# Mutational analysis of an antibody Fv against a type II toxin-antitoxin system RelE/ParE family toxin

Sequence of the target, a bacterial RelE/ParE family toxin: MPRMGWSVKFLNDAVRKEFKDLPKDIAARFQQIFRLVEEEGPTAVSMPNARHIKNDIWEFRAKGKDGIARGLFVSMRGENYVVLRFFVKKTQQTPPQEIRLAEKRLLEVFNA

Starting Fv, with each chain numbered sequentially: VH: QVQLQESGAEVMKPGASVKISCKATGYTFTDYNIEWMKQRPGGGLEYIGEINIQDGETYYNEKFKGKATFTADTSSNTAYMQLSSLTSEDSAVYYCARMSILEDYWGQGTTLTVSS VL: DIELTQSPATLSVTPGDSVSLSCRASQSIEIFLHWYQQKSHEPPRLLIKYIKLRASGIPSRFSGSGSGTDFTLSINSVETEDFGMYFCGQSFDESWTFGGGTKLEIK

Modelled complex:
Amino acid sequence: MPRMGWSVKFLNDAVRKEFKDLPKDIAARFQQIFRLVEEEGPTAVSMPNARHIKNDIWEFRAKGKDGIARGLFVSMRGENYVVLRFFVKKTQQTPPQEIRLAEKRLLEVFNA
Amino acid sequence: QVQLQESGAEVMKPGASVKISCKATGYTFTDYNIEWMKQRPGGGLEYIGEINIQDGETYYNEKFKGKATFTADTSSNTAYMQLSSLTSEDSAVYYCARMSILEDYWGQGTTLTVSS
Amino acid sequence: DIELTQSPATLSVTPGDSVSLSCRASQSIEIFLHWYQQKSHEPPRLLIKYIKLRASGIPSRFSGSGSGTDFTLSINSVETEDFGMYFCGQSFDESWTFGGGTKLEIK
């Protein structure tokens, strides 16, 4: 499908740094997911690439050789997907503190 | 445009079970969780728990474990809450809700009366 | 569980008065405090999320403030449609507790 104006953005420099700190194979997996989202839009925002967590918050899901990582994000009008937090998973469940951090960062989107 | 329509009021005897429905319209049903709340007359709200419609995963507040059971039918865009072993303490208005950052959507409420 | 204590239980005011409603948490809930309005025989209506972020369509006479454990909902120049119950609720943890409410009634 030709591009329909969808984008994946990182909220700020803190999120960009979190992405840069990911293992390279995991970061490459996220980049593949982001390209798919930008090409196909909402169709790509589903399992196995993405899962709804809570409220408006979703997670992008990436697995590499030595670990699992998540990118918590929000959808703005179904056109802009803003990543709020990257982290490496140490347990099976997303820690509540990661969700709270993403929620705090989300307020920057509404206050901008 | 988002609406949650609950089933009608119920009058039940102690020991019975009841199933309350919550039909969702105006959005993609699998995109959001459904939350359930309890409100006794003159009382505050109590969170019962939630169901992730996308994968069926549930969370129950400790107070309601064994009391409430959530299910959903994606073909009919309907979430369900079953309450078992009813007592007078279960008499309340029950709400389903879909939470969002700037907008929460609530059903109209289902009044449950449990009397002997 | 995190307890939310609302005070006063009842406020009797005349339209045009300005009022403040208090919500106190038993531990810090950071910014995860929300305010709801509920009129008789209606479901709750979201007013403010995250202490101070007004929900869509909520008039500017409603404002929120506070931090950590002490939170305030302010209504400047109460209008007749504002009478009803007001609840605070927290989403800091998965218990999602609510306060007991403040009734705003006409004097």
């Amino acid at each position: 499908m030709p591009r329909m104006g969808w984008s994946v953005k990182f909220l700020n420099d803190a999120v960009r740094k979190e992405f840069k700190d990911l293992p390279k194979d995991i970061a490459a997996r996220f980049q593949q997911i982001f390209r798919l989202v930008e090409e196909e839009g909402p169709t790509a925002v589903s399992m196995p690439n993405a899962r709804h967590i809570k409220n408006d918050i979703w997670e992008f899901r990436a697995k590499g050789k030595d670990g699992i990582a998540r990118g918590l994000f929000v959808s703005m009008r179904g056109e802009n997907y803003v990543v709020l937090r990257f982290f490496v998973k140490k347990t099976q469940q997303t820690p509540p503190q990661e969700i709270r951090l993403a929620e705090k960062r989300l307020l920057e989107v509404f206050n901008a | 445009q988002v609406q949650l329509q609950e089933s009608g009021a119920e009058v039940m005897k102690p020991g019975a079970s009841v199933k309350i429905s919550c039909k969702a319209t105006g959005y993609t049903f699998t995109d959001y969780n459904i939350e359930w709340m309890k409100q006794r007359p003159g009382g505050g709200l109590e969170y019962i728990g939630e169901i992730n419609i996308q994968d069926g995963e549930t969370y129950y507040n400790e107070k309601f474990k064994g009391k409430a059971t959530f299910t959903a039918d994606t073909s009919s865009n309907t979430a369900y809450m079953q309450l078992s072993s009813l007592t007078s303490e279960d008499s309340a208005v029950y709400y389903c809700a879909r939470m969002s950052i700037l907008e929460d959507y609530w059903g109209q409420g289902t009044t449950l009366t449990v009397s002997s | 569980d995190i307890e939310l204590t609302q005070s006063p239980a009842t406020l009797s005011v005349t339209p045009g008065d300005s009022v403040s409603l208090s919500c106190r948490a038993s531990q810090s809930i950071e910014i995860f405090l929300h305010w709801y309005q509920q009129k008789s025989h209606e479901p709750p209506r979201l007013l403010i999320k995250y202490i101070k972020l007004r929900a869509s369509g909520i008039p500017s006479r409603f404002s929120g403030s506070g931090s950590g454990t002490d939170f305030t909902l302010s209504i400047n120049s109460v209008e007749t449609e504002d009478f009803g119950m007001y609840f605070c609720g927290q989403s800091f943890d998965e218990s999602w507790t609510f306060g007991g409410g403040t009734k705003l009634e006409i004097k």

All structures were predicted, and each effect was inferred by comparing modelled interfaces rather than measured.

## 1. Light-chain Phe32

The first mutant carried isoleucine in place of light-chain Phe32, whose CDR-L1 ring lay against the target's helical residues Arg100, Glu103 and Lys104. With the starting design as the reference, the mutation lowered predicted affinity. Isoleucine reached only Arg100, and new hydrogen bonds to target Lys54 and Asn55 did not compensate. A broad ring probably covered the aliphatic stems of the charged helix residues better than a short, branched side chain could.

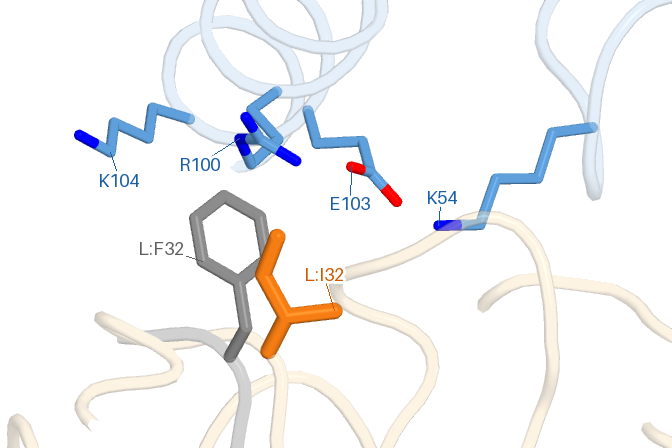
Isoleucine in place of light-chain Phe32 near target Lys54, Arg100, Glu103 and Lys104, with the old side chain gray, the new one orange and target residues blue. Here and below, any dashes link polar atoms that lie close in one sampled model; some don't hold up in repeat predictions, and the text doesn't count them.

## 2. Heavy-chain Met99 and Leu102, light-chain Phe32

Glutamine replaced heavy-chain Met99, which grazed target Asn55, and tryptophan replaced heavy-chain Leu102, which rested on target Phe110. Aspartate took the place of light-chain Phe32 on the helix. The prediction was a large regression from the reference. No reliable binding arrangement emerged, so the new contacts could not be read. Exchanging a ring for a negative charge beside target Glu103 may have contributed, but no mutation was isolated.

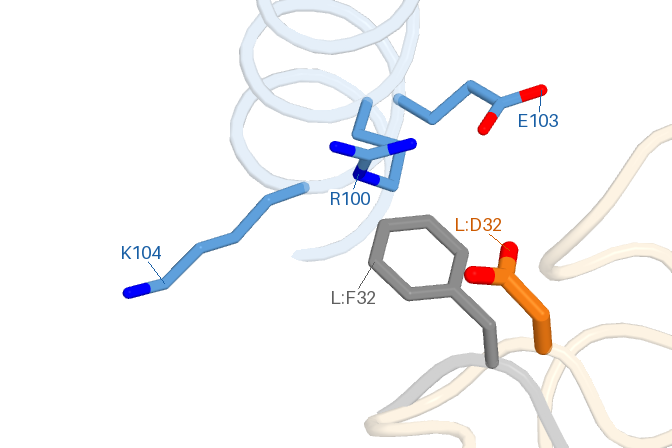
Aspartate in place of light-chain Phe32, with target Arg100, Glu103 and Lys104.

## 3. Heavy-chain Asp31, light-chain Leu53 and Trp96

Asparagine replaced heavy-chain Asp31, which touched target Trp58 and made a backbone hydrogen bond with target His52. In the light chain, phenylalanine replaced Leu53, which contacted target Phe110, and tyrosine replaced Trp96, which had no stable partner. The binder bearing these mutations outperformed the reference in the predictions and became the new reference.

Asn31 kept the aspartate's contacts, Phe53 lay against target Leu107 and Asn111, and Tyr96 met target Lys54. Better coverage of the helix and the lysine stem was a plausible explanation, although the credit could not be divided.

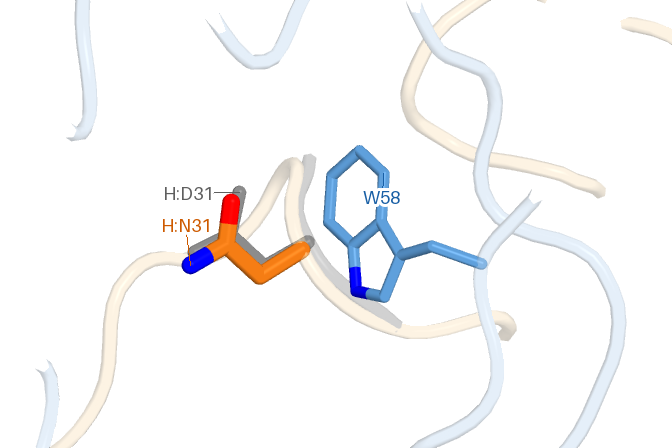
Asparagine in place of heavy-chain Asp31, with target Trp58.

## 4. Light-chain Ser95

Proline was introduced in place of light-chain Ser95, a CDR-L3 residue without lasting target contact. The modelled complex seemed more tightly bound, and this mutant became the reference. Proline made no steady contact either, and heavy-chain Ile101 stopped packing against target Asp56, so the contacts did not explain the gain. Proline restricts the backbone and may have steadied the loop.

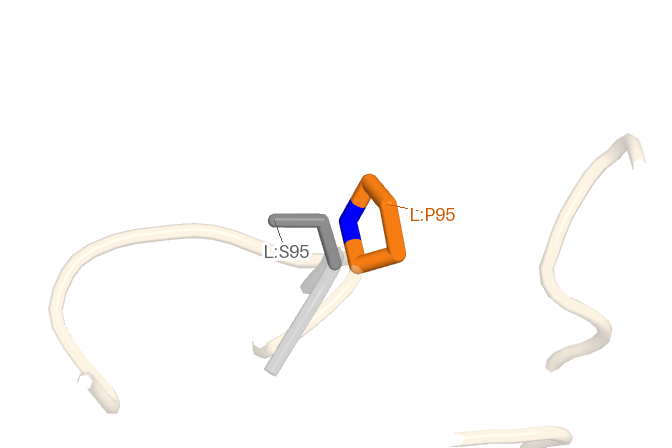
Proline in place of light-chain Ser95, with no target residue close enough to draw.

## 5. Light-chain Lys52

Asparagine replaced light-chain Lys52, which sat in CDR-L2 without consistently touching the target. Predicted affinity stayed near baseline, and the reference was retained. Asparagine also found no partner, suggesting that the charge here mattered little.

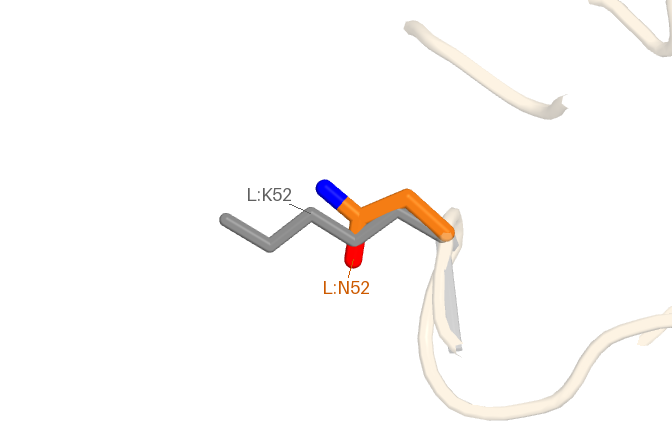
Asparagine in place of light-chain Lys52, with no target residue within drawing range.

## 6. Light-chain Phe32, Tyr50 and Asp93

In the light chain, glutamine replaced the helix-covering Phe32, and tryptophan replaced Asp93, which grazed target Arg100. Lysine replaced Tyr50, which hydrogen-bonded to target Asn55 and Glu103 and rested on Leu107. The mutant was predicted to be a major step back, and the reference stood.

Gln32 touched only Arg100, and Trp93 met target Pro96. Lys50 kept Leu107 and formed a salt bridge with Glu103 but lost Asn55, while heavy-chain Ile101 left target Phe110. New salt bridges, including heavy-chain Glu50 with target Lys54, apparently could not offset the combined losses.

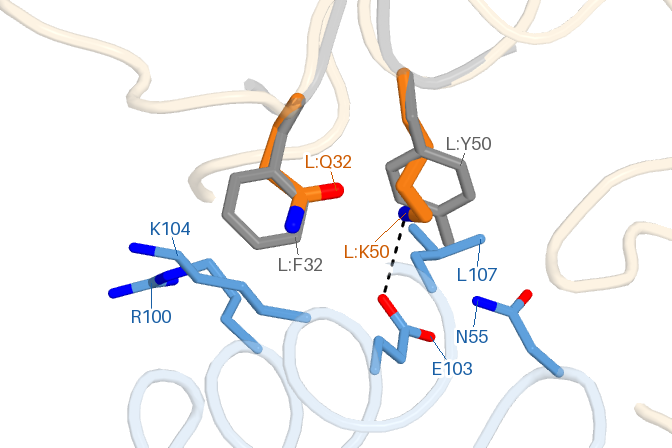
Lysine and glutamine in place of light-chain Tyr50 and Phe32, with target Asn55, Arg100, Glu103, Lys104 and Leu107.

## 7. Light-chain Phe92

Tyrosine replaced light-chain Phe92, which packed against target Arg100 and hydrogen-bonded to it through the backbone. This binder was predicted to perform like the reference and was not adopted. Both interactions persisted, and the added hydroxyl appeared to contribute nothing further.

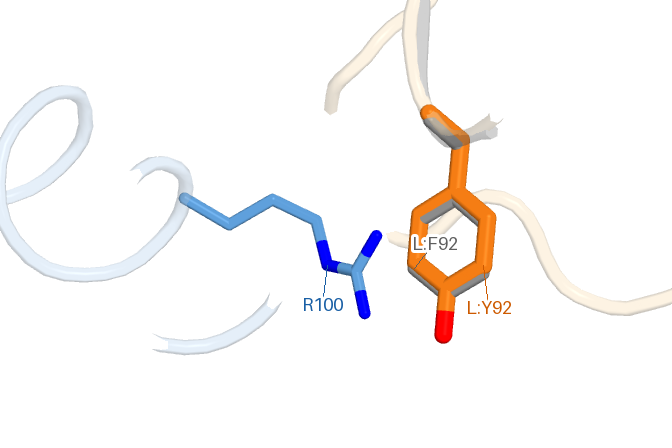
Tyrosine in place of light-chain Phe92, with target Arg100.

## 8. Light-chain Glu30

This mutant had aspartate in place of light-chain Glu30, the salt-bridge partner of target Lys104. The modelled complex seemed about as tightly bound, leaving the reference unchanged. The bridge survived, probably because the flexible lysine could reach the shorter acid.

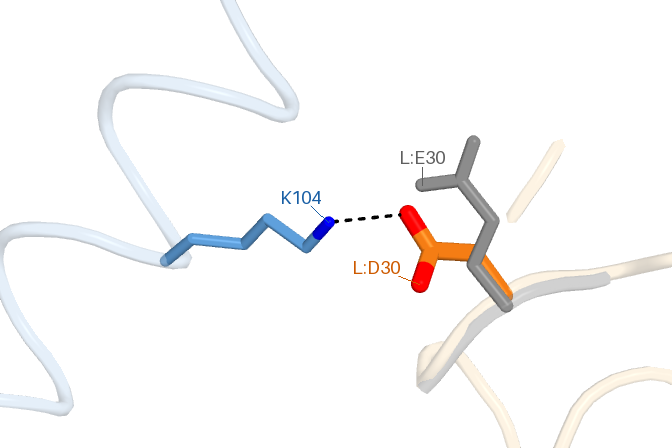
Aspartate in place of light-chain Glu30, with target Lys104.

## 9. Heavy-chain Tyr32

Glutamine replaced heavy-chain Tyr32, which lay against the target's loop residues Asn55 and Asp56 and hydrogen-bonded to the latter. Computed affinity remained around baseline, and the mutation was not kept. Glutamine lost the packing but preserved the hydrogen bond. Backbone bonds to target His52, Lys54 and Asp56 disappeared, perhaps balanced by heavy-chain Arg98 forming a salt bridge with Asp56 and light-chain Phe53 reaching target Phe110.

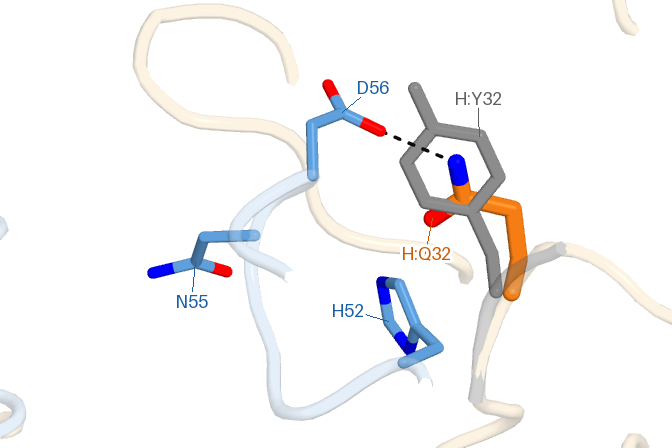
Glutamine in place of heavy-chain Tyr32, with target His52, Asn55 and Asp56.

## 10. Heavy-chain Ser100

Glutamine was placed at heavy-chain Ser100, a CDR-H3 residue hydrogen-bonded to target Asp56. The prediction was a regression from the reference, which was retained. Glutamine kept the bond and also pressed against Asp56, but heavy-chain Tyr32 lost its packing there and light-chain Ser91 lost its backbone bond to target Lys54. The longer side chain may have crowded a site that suited serine.

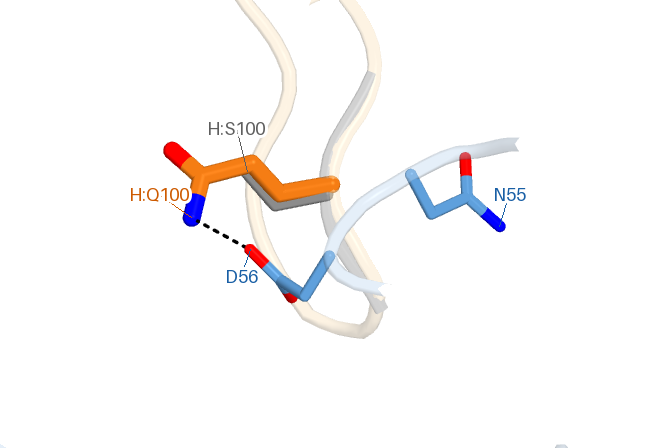
Glutamine in place of heavy-chain Ser100, with target Asn55 and Asp56.

## 11. Light-chain Glu30, Phe92 and Glu94

Aspartate at light-chain Glu30 and tyrosine at Phe92, the partners of target Lys104 and Arg100 respectively, were combined with lysine in place of light-chain Glu94, which had no steady contact. In the predictions this binder roughly matched the reference and did not replace it. Asp30 and Tyr92 preserved their interactions, and Lys94 remained unengaged, which probably explained why the charge reversal was tolerated.

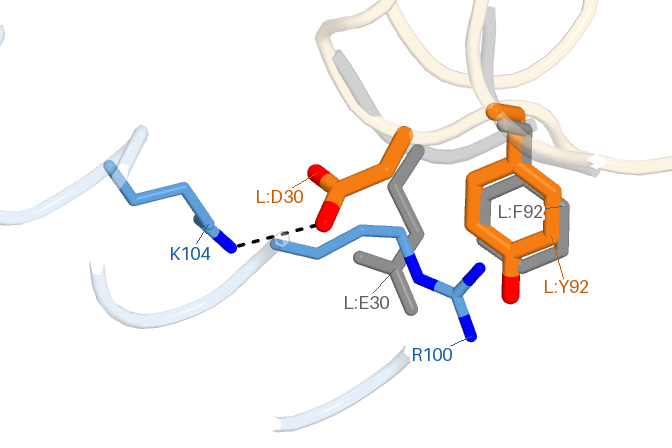
Tyrosine and aspartate in place of light-chain Phe92 and Glu30, with target Arg100 and Lys104.

## 12. Heavy-chain Asn31, light-chain Phe92 and Asp93

Glutamine replaced heavy-chain Asn31, which contacted target His52 and Trp58. In the light chain, valine replaced Phe92 and tryptophan replaced Asp93, which respectively packed against and brushed target Arg100. The modelled complex seemed more loosely bound, and the mutant was set aside.

Gln31 kept Trp58 but lost the backbone bond to His52, and heavy-chain Ile101 withdrew from target Glu103. Val92 still bonded to Arg100, and both it and Trp93 packed there. The smaller surface of valine might have mattered, but the cause remained unresolved.

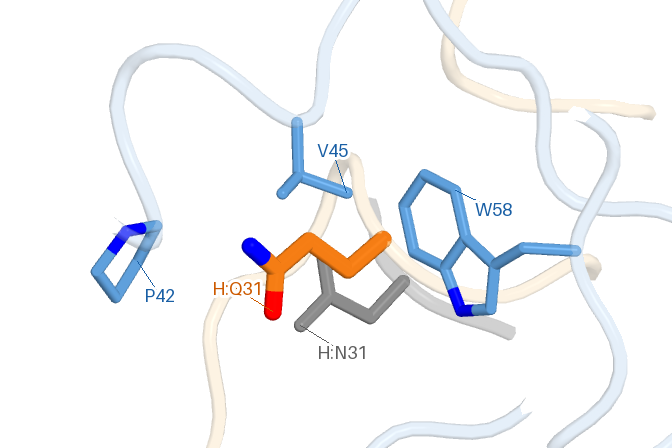
Glutamine in place of heavy-chain Asn31, with target Pro42, Val45 and Trp58.

## 13. Light-chain Phe32, Phe92 and Asp93

Asparagine, threonine and serine replaced light-chain Phe32, Phe92 and Asp93, respectively. Both rings had rested on target Arg100, with Phe32 also covering Glu103 and Lys104, whereas Asp93 made only glancing contact. Predicted affinity fell sharply, and the reference was kept.

Asn32 offered only a hydrogen bond to Glu103, Thr92 retained its Arg100 contacts, and Ser93 had no stable partner. Light-chain Glu30 gained a salt bridge with Arg100. As in earlier mutants lacking Phe32, reduced helix coverage was a likely contributor.

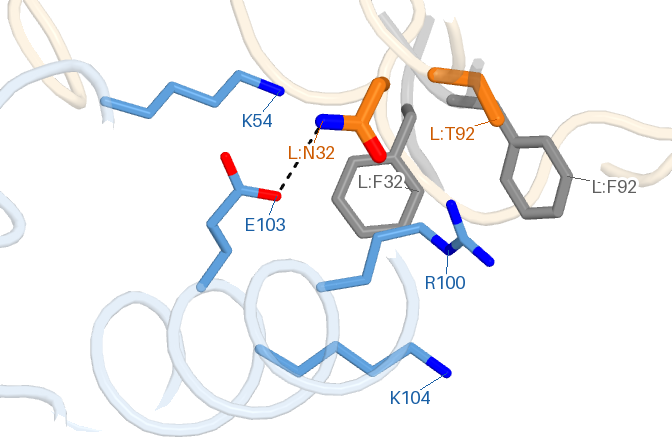
Asparagine and threonine in place of light-chain Phe32 and Phe92, with target Lys54, Arg100, Glu103 and Lys104.

## 14. Heavy-chain Asn33

Lysine replaced heavy-chain Asn33, which packed against target His52 and hydrogen-bonded to both that residue and the backbone of target Ile53. The prediction showed essentially no change, so the reference remained. Lysine gave up the His52 hydrogen bond but kept the packing and the Ile53 bond, which seemed sufficient on this strand.

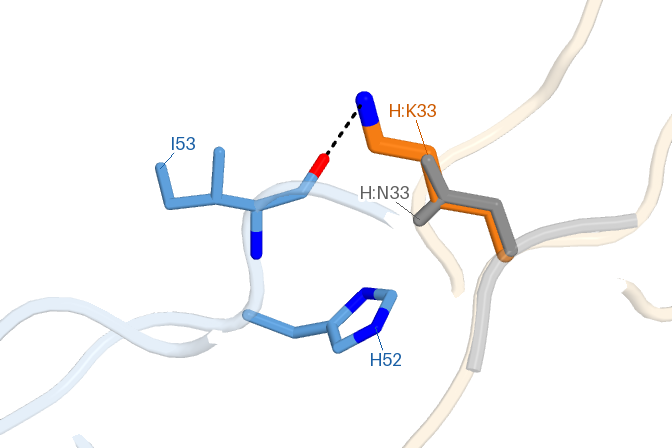
Lysine in place of heavy-chain Asn33, with target His52 and Ile53.

## 15. Heavy-chain Tyr32

Arginine was tested in place of heavy-chain Tyr32, beside target Asn55 and Asp56. The binder was predicted to perform about as well as the reference and was not carried forward. Arginine kept the packing, bonded to the Asn55 backbone and formed a salt bridge with Asp56, but light-chain Tyr50 and Ser91 lost their bonds to target Asn55 and Lys54. Together with the glutamine mutant, this suggested that several kinds of hydrogen-bond donor could serve Asp56.

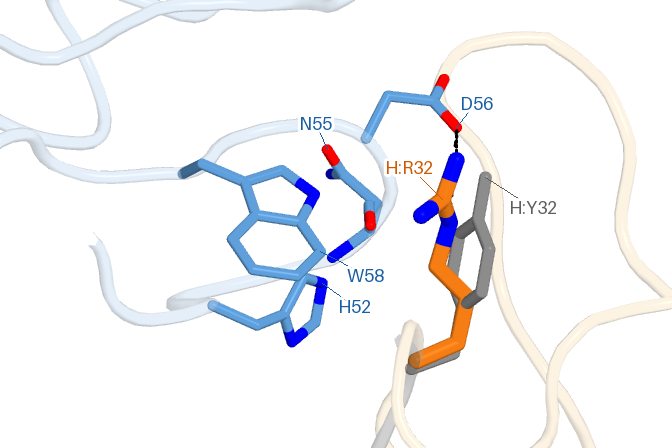
Arginine in place of heavy-chain Tyr32, with target His52, Asn55, Asp56 and Trp58.

## 16. Heavy-chain Met99

Phenylalanine replaced heavy-chain Met99, which only skimmed target Asn55. The modelled complex seemed about as tightly bound, and the reference was unchanged. The ring made the same marginal contact, so its bulk apparently added no useful surface.

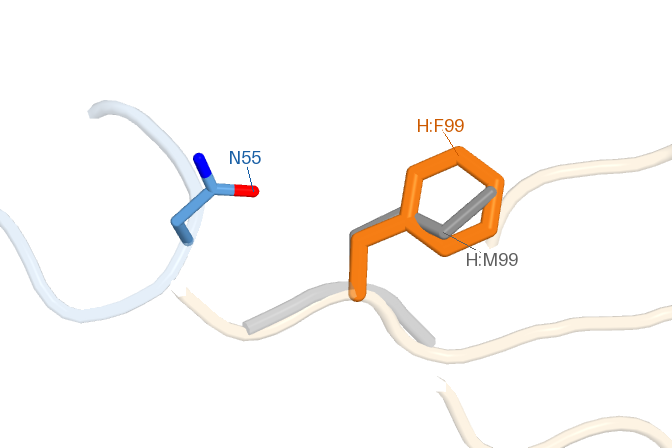
Phenylalanine in place of heavy-chain Met99, with target Asn55.

## 17. Heavy-chain Glu57, light-chain Lys49 and Ser91

Isoleucine replaced heavy-chain Glu57, a salt-bridge partner of target Arg51. Arginine replaced light-chain framework residue Lys49, which brushed target Asn55, and asparagine replaced light-chain Ser91, whose backbone bonded to target Lys54. The mutations greatly lowered predicted affinity and were not adopted.

Ile57 scarcely reached Arg51, and Arg49 had no steady contact. Asn91 kept its bond and added packing against Lys54, but light-chain Tyr50 lost Asn55 and heavy-chain Ile101 lost target Glu103. The missing salt bridge was a plausible cause, although it was not tested alone.

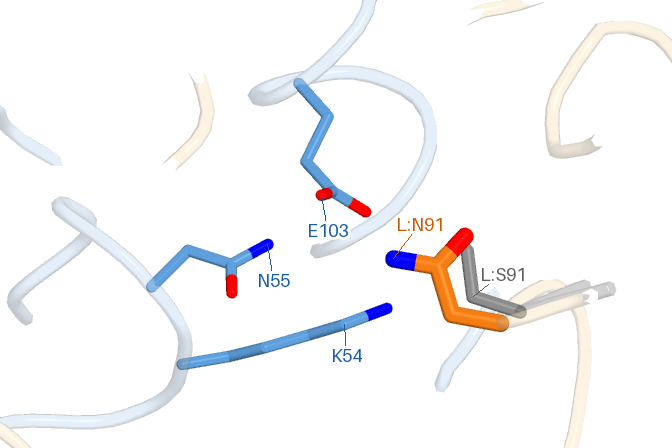
Asparagine in place of light-chain Ser91, with target Lys54, Asn55 and Glu103.

## Final design and interface preferences

The best design was mutant 4, which carried heavy-chain Asn31 and light-chain Phe53, Pro95 and Tyr96. Its interface was confidently modelled and was predicted to improve on the starting design.

Final sequence: VH: QVQLQESGAEVMKPGASVKISCKATGYTFTNYNIEWMKQRPGGGLEYIGEINIQDGETYYNEKFKGKATFTADTSSNTAYMQLSSLTSEDSAVYYCARMSILEDYWGQGTTLTVSS VL: DIELTQSPATLSVTPGDSVSLSCRASQSIEIFLHWYQQKSHEPPRLLIKYIKFRASGIPSRFSGSGSGTDFTLSINSVETEDFGMYFCGQSFDEPYTFGGGTKLEIK

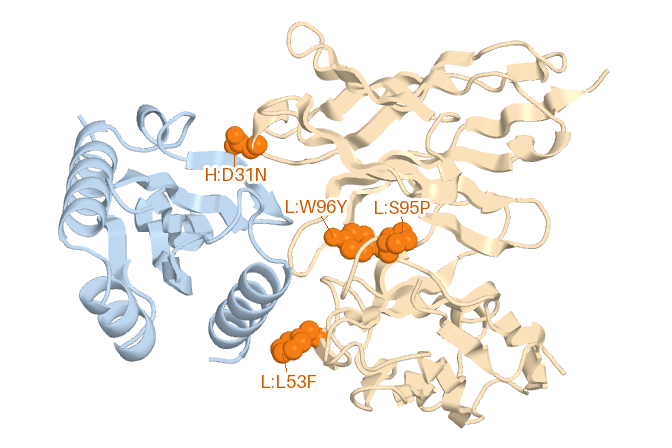
The final complex, with the target pale blue, the binder pale orange and side chains that differ from the start as orange spheres.

On the target helix, the predictions favored broad aromatic or hydrophobic side chains. The clearest case was light-chain Phe32 across target Arg100, Glu103 and Lys104, since every mutant lacking it fared worse. Light-chain position 92 accepted either phenylalanine or tyrosine, and position 30 either acid. Light-chain Tyr50 and Phe53 and heavy-chain Ile101 and Leu102 covered the stretch from target Glu103 to Asn111, although their individual contributions were not isolated.

Along the target strand and loop, the favored designs used polar partners: heavy-chain Asp55 and Glu57 for Arg51, and hydrogen-bond donors at heavy-chain positions 33 and 32 for the Ile53 backbone and Asp56. Small serine was preferred to glutamine at heavy-chain position 100, and proline to serine at light-chain position 95 despite its lack of contact.

The predictions argued against shrinking light-chain Phe32 or lengthening heavy-chain Ser100 and, less certainly, against making light-chain Phe32 polar or removing an acid facing target Arg51. Extra salt bridges did not appear to make up for lost packing on the helix.